Fitting an antibody to a DUF2000 domain-containing protein

The surface this antibody covers has two main parts. One is a proline-containing loop that runs into a strand and exposes backbone for hydrogen bonding. The other is a helical stretch, mostly nonpolar, with an aspartate at its end. Both belong to our target, a bacterial DUF2000 domain-containing protein. Every structure and binding effect here is predicted, and none is measured.

Here is the target: MTAADTRIAIVIDPALPAGLLANTIAGIAIGLGSARPALGAVALTDAAGRRTATITNLPVPVLQAPAEVIRGLLLKALPAPEEAVVVPFPAFARSLHVFADYVAAFPDRDLGTESIDGVGLVGPGKWVRSLTGSLKLLR

And here are the starting heavy and light variable domains: VH: QVQLVQSGAEVKKPGASVKVSCKAFGYTFTSYNIHWVRQAPGQGLEWVGWIAPYVGVTNYAQKFQGRVTMTRDTSISTAYMELSRLRSDDTAVYYCARDGRNSNRFAIWGQGTMVTVSS VL: DIQMTQSPSSVSASVGDRVTIACRASESIESYLNWYQQRPGKAPQLLIYAASRLASGVPSRFSGSGSGTDFTLTINSLQPEDFATYYCQQSFKKSLTFGGGTKLEIK

The two are predicted to dock like this:
Amino acid sequence: MTAADTRIAIVIDPALPAGLLANTIAGIAIGLGSARPALGAVALTDAAGRRTATITNLPVPVLQAPAEVIRGLLLKALPAPEEAVVVPFPAFARSLHVFADYVAAFPDRDLGTESIDGVGLVGPGKWVRSLTGSLKLLR
Amino acid sequence: QVQLVQSGAEVKKPGASVKVSCKAFGYTFTSYNIHWVRQAPGQGLEWVGWIAPYVGVTNYAQKFQGRVTMTRDTSISTAYMELSRLRSDDTAVYYCARDGRNSNRFAIWGQGTMVTVSS
Amino acid sequence: DIQMTQSPSSVSASVGDRVTIACRASESIESYLNWYQQRPGKAPQLLIYAASRLASGVPSRFSGSGSGTDFTLTINSLQPEDFATYYCQQSFKKSLTFGGGTKLEIK
């Protein structure tokens, strides 16, 4: 049982314009939730009987770092532990509007040289803290 | 239980084609790539390629480019590998395997399909 | 393509022995190296990923080390079920490649 030892972190380049920054965080969060469906596995009912899905069941600190620091973090995180998920947002994803094109292009890219606008992590708390513990929250 | 179940053994003549199926159970089929790996009798493992089932995008080893086609039917959670213009040295066990979320590592394998190519 | 060279191609050992199997990549693959065990007539089973991380359910007598181009799989205190063929595999480039295999036989 390791649910209490699981943590999320999102690290984002604060130099992004506000709309792109928000979009990048959202894309990363969807990727984390898709890869780890337990983060949102509860249906909710309000007082009037309306049913909804839920937000994440773990805190989601959004941290900031320059793009080159984000890339270094990404490379340290990979290859990740079996129970962990790493979601990169490379800048080139933004220019590929059809998801099939992104999937097809990805094998020809080297994340070690790409501009990385953000990265999301979910995994063992010790591992997440080791990667992100020195980073500040996005203000 | 996560499982990959492959179609049965095939015997083919040189020049024919073979299509091997791989049915997925116990997980969301479209969320993981399916790889194909073959092993000739008494030989090592050889990667053939992968398919991303959600979008149908493929990536083939150069050796098989032009002879292999990987497809899928998401409605029945099944991946396919077709190899054309068969030669005797295509005789092998063909495995499907599911990748990991973070790297191309294969914790889940099908049972293998023997394809024999002989005159 | 990245060439993966395993050595030795075969090794004879006794139950209780310590065995080390080597894998060399033709260029750096950082830590993107996996190890598989294959028993006769069976599909391969993942042992080690990311050069040194144990896959779920793998006994602690298995360990992996290395980075860059030189990697090792070590089996401490061999058990009867460990007599099998072992393969390394790189996952660094889009075209995946396996080593030629190392057959571990009972002495």
């Amino acid at each position: 049982m390791t649910a209490a030892d699981t943590r999320i972190a999102i690290v984002i380049d604060p130099a992004l314009p506000a709309g792109l920054l928000a979009n990048t965080i959202a894309g990363i969060a969807i990727g984390l939730g898709s890869a780890r469906p337990a983060l949102g596995a509860v249906a909710l009912t309000d007082a009037a009987g309306r049913r909804t899905a839920t937000i994440t069941n773990l805190p989601v600190p959004v941290l900031q770092a320059p793009a080159e620091v984000i890339r270094g973090l990404l490379l340290k995180a990979l290859p990740a532990p079996e129970e962990a998920v790493v979601v990169p947002f490379p800048a080139f994803a933004r220019s590929l509007h059809v998801f099939a094109d992104y999937v097809a292009a990805f094998p020809d890219r080297d994340l070690g040289t790409e501009s990385i606008d953000g990265v999301g992590l979910v995994g063992p708390g010790k591992w997440v803290r080791s990667l992100t513990g020195s980073l500040k929250l996005l203000r | 239980q996560v499982q990959l179940v492959q179609s049965g053994a095939e015997v083919k003549k040189p020049g024919a084609s073979v299509k091997v199926s791989c049915k997925a159970f116990g997980y969301t089929f479209t969320s993981y790539n399916i790889h194909w790996v073959r092993q000739a009798p008494g030989q090592g493992l050889e990667w053939v390629g992968w398919i991303a089932p959600y979008v149908g995008v493929t990536n083939y080893a150069q050796k098989f480019q032009g002879r292999v086609t990987m497809t899928r039917d998401t409605s029945i959670s099944t991946a396919y590998m077709e190899l054309s213009r068969l030669r005797s040295d295509d005789t092998a066990v063909y495995y499907c395997a599911r990748d990991g979320r973070n790297s191309n590592r294969f914790a889940i394998w099908g049972q293998g399909t023997m394809v024999t190519v002989s005159s | 393509d990245i060439q993966m060279t395993q050595s030795p191609s075969s090794v004879s050992a006794s139950v209780g022995d310590r065995v080390t199997i080597a894998c060399r990549a033709s260029e750096s693959i950082e830590s993107y190296l996996n190890w598989y065990q294959q028993r006769p007539g069976k599909a391969p089973q993942l042992l080690i990923y990311a050069a040194s991380r144990l896959a779920s359910g793998v006994p602690s007598r298995f360990s992996g080390s290395g980075s860059g181009t030189d990697f090792t799989l070590t089996i401490n205190s061999l058990q009867p079920e460990d007599f099998a063929t072992y393969y390394c595999q790189q996952s660094f480039k889009k075209s995946l490649t396996f080593g030629g295999g190392t057959k571990l036989e009972i002495k």

H: and L: mark the antibody's heavy and light chains, and residues without a prefix are the target's. Numbering is sequential along each chain.

At the start, H:Trp50, H:Tyr54, H:Val55 and H:Val57 of CDR-H2 cover the helical stretch, where L:Lys94 forms a salt bridge with Asp108. The light chain lies along the loop from Leu78 to Glu82, and CDR-H3 reaches the strand. Each round modifies the best design so far, which we call the parent sequence.

We begin with L:R53Y, under which predicted affinity falls steeply. L:Arg53, in CDR-L2, rests against Pro81. Aromatic rings often stack well on proline, yet the tyrosine variant cannot be placed reliably on the target. Perhaps this spot needs arginine's flexible reach or its hydrogen-bond donors.

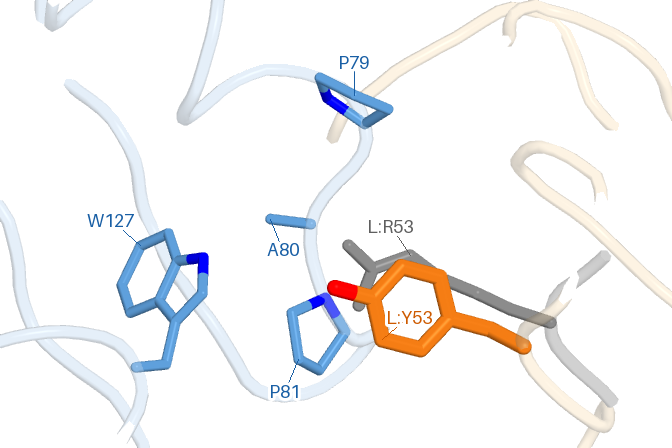
L:R53Y beside target Pro79, Ala80 and Pro81, with the old side chain gray, the new one orange and the target's residues blue. Each close-up shows one of several predicted models, with close polar atoms joined by dashes; the text goes by what most predictions agree on, which may be fewer bonds.

Now H:N102Y + H:R105I + L:R53E + L:S56R versus the parent sequence: much weaker, as modelled. In the parent, H:Asn102 hydrogen-bonds to the backbone of Ala84 and Val86, L:Arg53 meets Pro81, and H:Arg105 and L:Ser56 graze the loop around Glu82. The variant finds no dependable binding position, and we cannot single out one replacement as the cause.

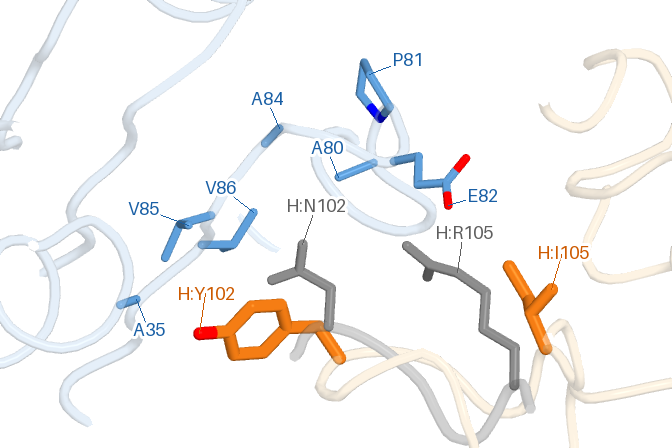
H:N102Y + H:R105I near target Ala80, Glu82, Ala84 and Val86.

We change the binder by H:N102F alone, and what follows is a severe impairment of predicted binding. The asparagine sits against Ala80 while its amide bonds to nearby backbone. Phenylalanine is bulkier and has no polar group to offer, which plausibly explains why no convincing complex emerges.

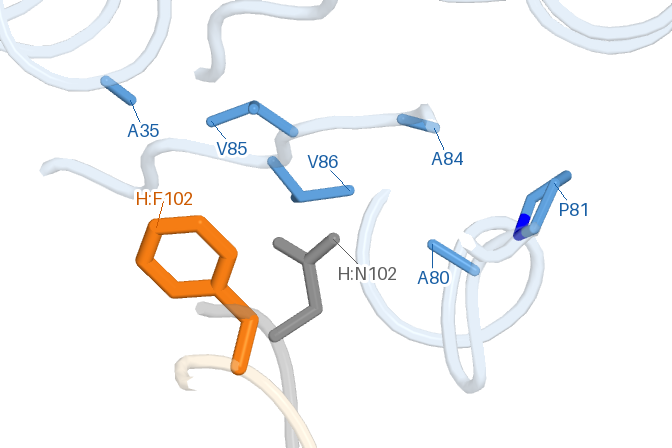
H:N102F with target Ala80, Ala84, Val85 and Val86.

Next to the parent sequence, the L:R53I variant is expected to bind far worse. Isoleucine keeps a hydrocarbon surface where arginine met Pro81, but the antibody's placement becomes uncertain. As with tyrosine, a nonpolar surface seems not to be enough.

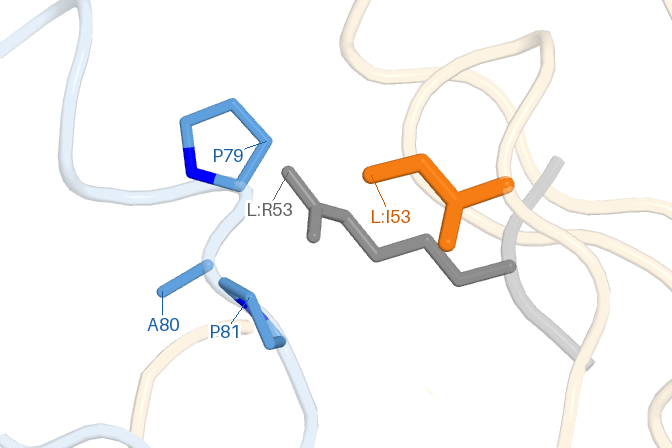
L:R53I beside target Pro79, Ala80 and Pro81.

For the modelled complex, H:R101D is a strongly affinity-reducing change. This CDR-H3 arginine leans on Ala35, and the aspartate variant leaves no trustworthy structure to inspect. A negative charge near Glu82 may be unwelcome, though that is an inference.

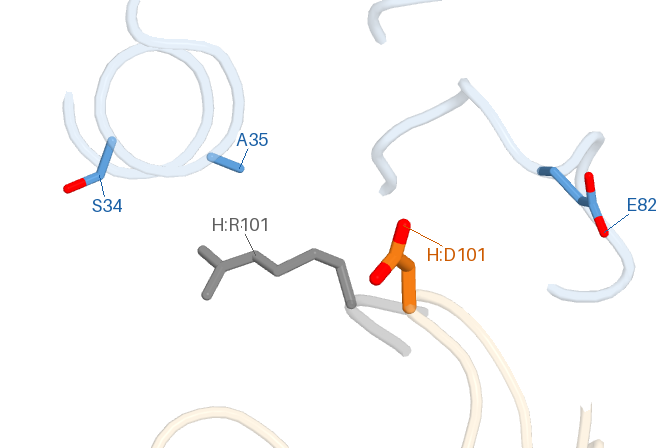
H:R101D with target Ser34, Ala35 and Glu82.

The H:N59D + H:R101K + L:Y32F + L:Y49A variant shows greatly reduced binding in the prediction. In the parent, H:Asn59 brushes Pro107, H:Arg101 meets Ala35, and L:Tyr32 of CDR-L1 covers Leu78 and Pro79. The framework residue L:Tyr49 lies on Pro81 and Glu82 and bonds to the Glu82 backbone. Stripping a ring and both hydroxyls from these tyrosines could loosen the loop, but with no reliable complex and several replacements, the cause stays open.

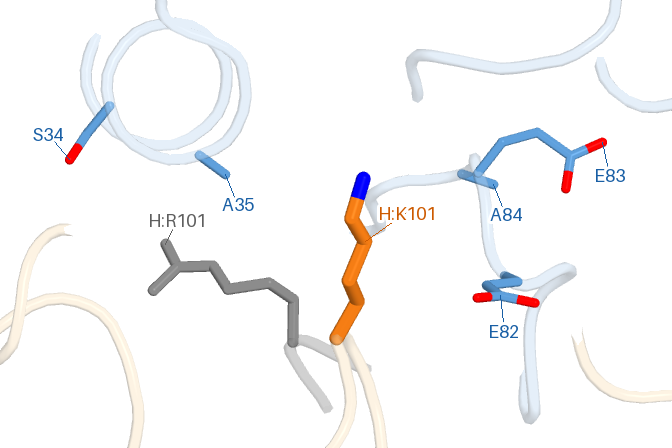
H:R101K near target Ser34, Ala35 and Glu82, with the variant laid onto the parent's pose.

Under H:V57K + H:R101M + L:S52D + L:A55K, computed affinity moves upward. H:Val57 touched Ala100, Val103 and Ala104. The longer lysine reaches along the helical stretch, lying against Ala104 and Pro107, bonding to the Ala104 backbone and forming a salt bridge with Asp108. H:Met101 gives up Ala35, L:Asp52 makes no lasting contact, and L:Lys55 only grazes Glu82, as the alanine did.

Elsewhere, H:Val55 gains contact with Ala104, while H:Arg105 and L:Arg53 gain hydrogen bonds to the backbone of Ala80 and Pro79, respectively. The salt bridge is an attractive explanation, but this round does not isolate it. All four replacements enter the parent sequence.

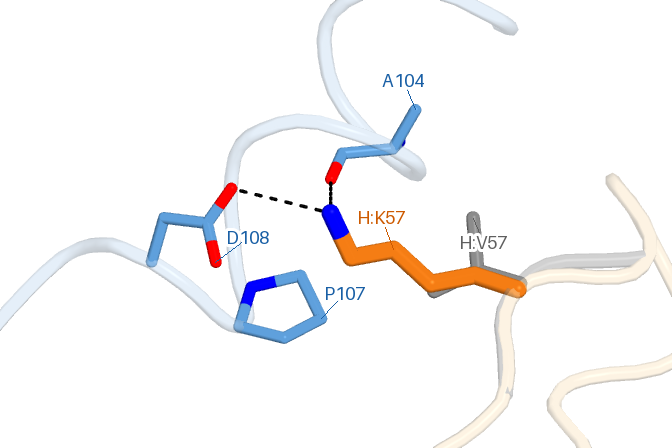
H:V57K with target Ala104, Pro107 and Asp108, the earlier binder laid onto the variant's pose.

H:R105M + L:Y32I + L:Y49S + L:S56K versus this parent: much weaker in the model. H:Met105 trades the Ala80 backbone bond for contact with Glu82. L:Ile32 loses tyrosine's packing and its bond to the Leu78 backbone, and merely skims Pro79. L:Ser49 lets go of the loop, and L:Lys56 loses the hydrogen bonds that serine makes to Glu82 in this parent. L:Arg53 gains a bond to the Ala80 backbone, apparently too little to offset the combined losses.

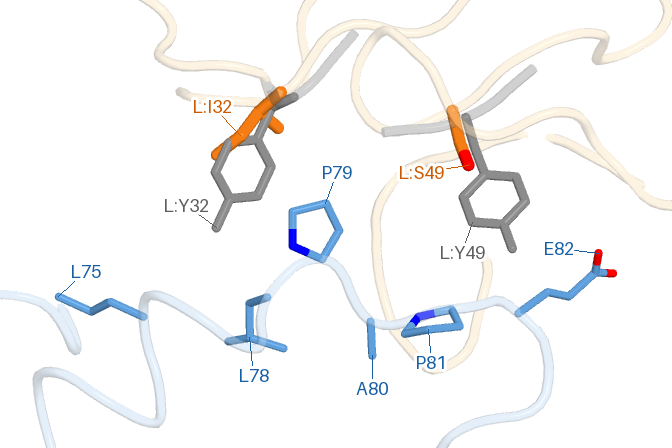
L:Y32I + L:Y49S along target Leu78 through Glu82.

The binder next takes H:A52N, and the predicted result is enhanced binding. This CDR-H2 alanine had no stable contact, and asparagine only just reaches Val103. Meanwhile L:Arg53 gains a bond to the Ala80 backbone, and H:Lys57 loses its packing against Ala104. The local contact hardly explains the gain, which may be indirect. We carry H:Asn52 forward.

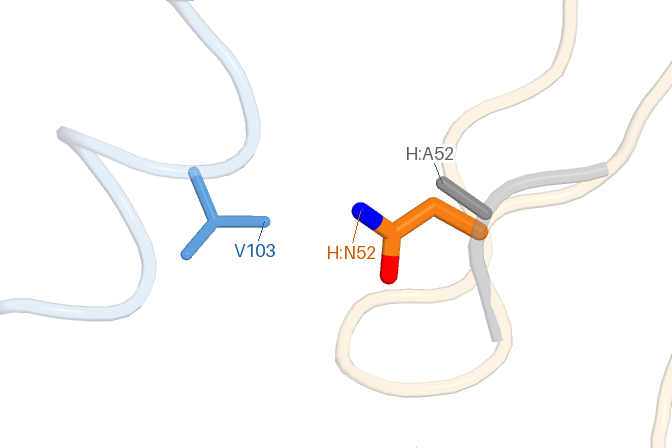
H:A52N beside target Val103.

Compared with the updated parent sequence, H:K57I + L:D52T + L:R53Y + L:K55A is predicted to bind worse. H:Ile57 touches Ala104 but gives up the backbone bond, Pro107 and the salt bridge. L:Tyr53 keeps Pro81 but loses the bonds to the Pro79 and Ala80 backbone. Neither L:Thr52 nor L:Ala55 holds the target. H:Asn102 and L:Tyr32 also lose backbone bonds, and H:Val55 leaves Ala104. Together, the changes suggest that packing does not substitute for these polar links.

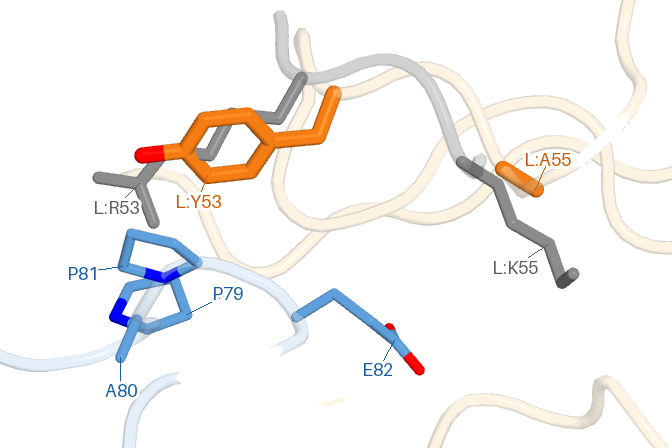
L:R53Y + L:K55A along target Pro79 through Glu82.

In the computed complex, L:Y32W is an affinity-reducing replacement. Tryptophan still covers Leu78 and Pro79, but the hydrogen bond to the Leu78 backbone disappears. Since the packing survives, tyrosine's advantage probably lies in its well-placed hydroxyl.

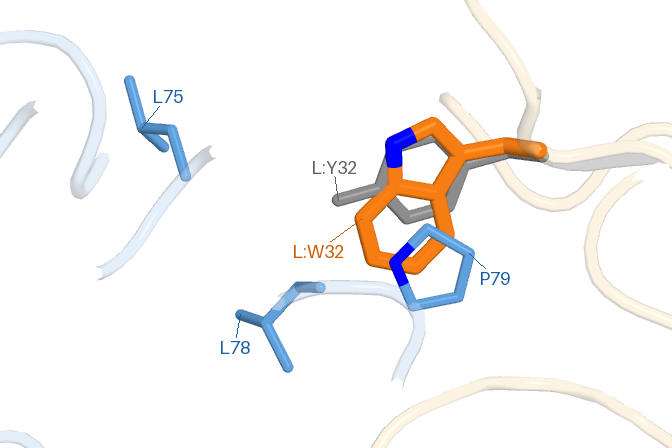
L:Y32W with target Leu75, Leu78 and Pro79.

The H:M101R variant shows reduced predicted binding. Restoring arginine recovers the Ala35 contact that methionine lacks, and H:Lys57 settles against Ala104 again. However, L:Arg53 now rests on Ala80 without bonding to its backbone. That lost bond may matter more than the added packing.

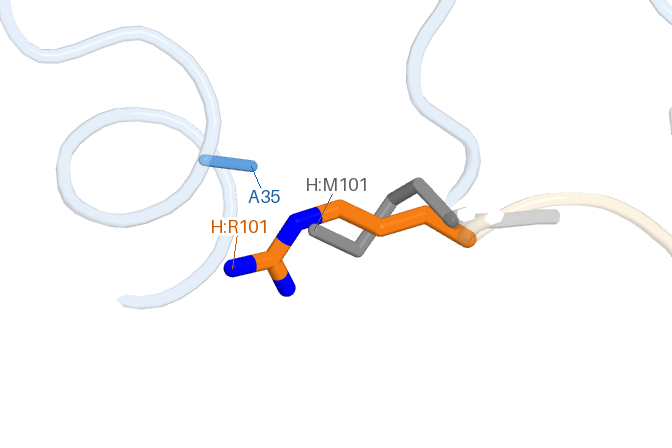
H:M101R beside target Ala35.

Under L:S31K, expected affinity hardly moves. Serine and lysine alike only brush Pro79 from CDR-L1, so the added charge seems to find no partner. The parent sequence stays as it is.

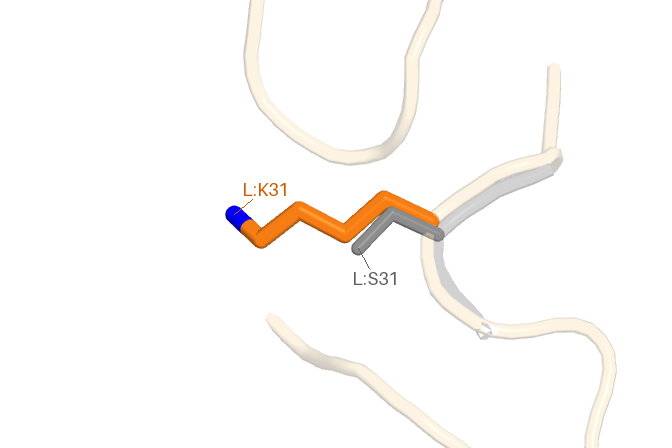
L:S31K, with no target residue close enough to be drawn.

H:G100L versus the parent sequence: weaker, by prediction. Neither residue holds the target from this CDR-H3 position. H:Tyr54 and H:Lys57 gain helical packing, but H:Asn102, L:Tyr32 and L:Arg53 lose their bonds to the backbone of Val86, Leu78 and Ala80, respectively. Glycine may permit a loop shape or a close fit that leucine disturbs.

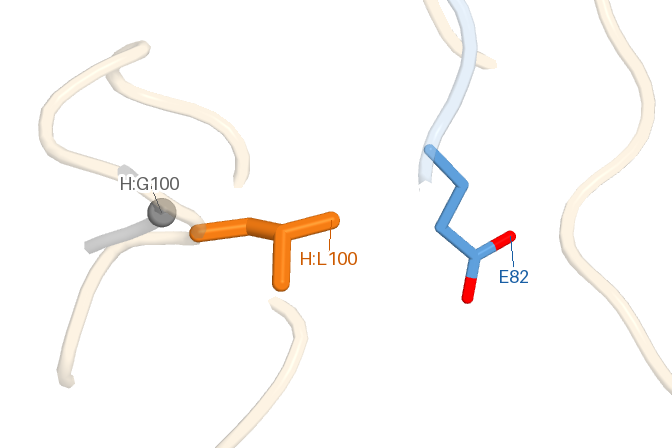
H:G100L near target Glu82.

The best design overall therefore carries H:A52N + H:V57K + H:R101M + L:S52D + L:A55K. It is predicted to bind far better than the start, with moderate confidence in the modelled interface.

Here is its sequence: VH: QVQLVQSGAEVKKPGASVKVSCKAFGYTFTSYNIHWVRQAPGQGLEWVGWINPYVGKTNYAQKFQGRVTMTRDTSISTAYMELSRLRSDDTAVYYCARDGMNSNRFAIWGQGTMVTVSS VL: DIQMTQSPSSVSASVGDRVTIACRASESIESYLNWYQQRPGKAPQLLIYAADRLKSGVPSRFSGSGSGTDFTLTINSLQPEDFATYYCQQSFKKSLTFGGGTKLEIK

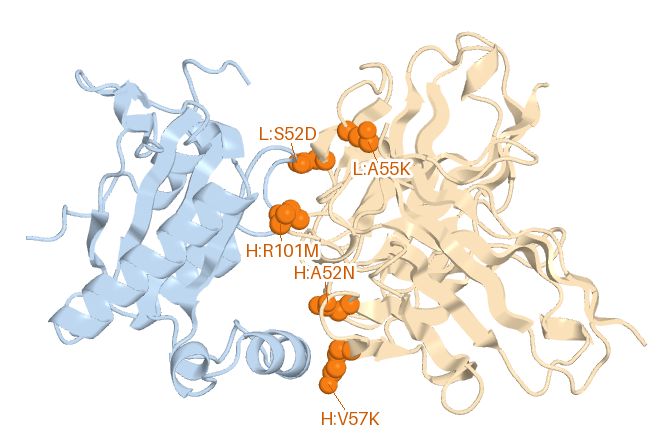
The whole final complex, with the target pale blue, the binder pale orange and side chains that differ from the start as orange spheres.

So what does this target want? Along its loop and strand, the predictions favor side chains that both pack and bond to backbone: tyrosines at L:32 and L:49, arginine at L:53 and a compact amide at H:102, supported by hydrogen bonds from H:Arg105 and L:Ser56. On the helical stretch, the favored design keeps nonpolar cover from H:Trp50, H:Tyr54 and H:Val55, with lysines at H:57 and L:94 reaching Asp108.

Behind those contacts, the predictions prefer asparagine at H:52, glycine at H:100 and methionine at H:101. They disfavor aromatic bulk at H:102, aspartate at H:101, tryptophan at L:32, and tyrosine or isoleucine at L:53. Above all, they argue against trading a hydrogen bond to this target's backbone for more nonpolar contact.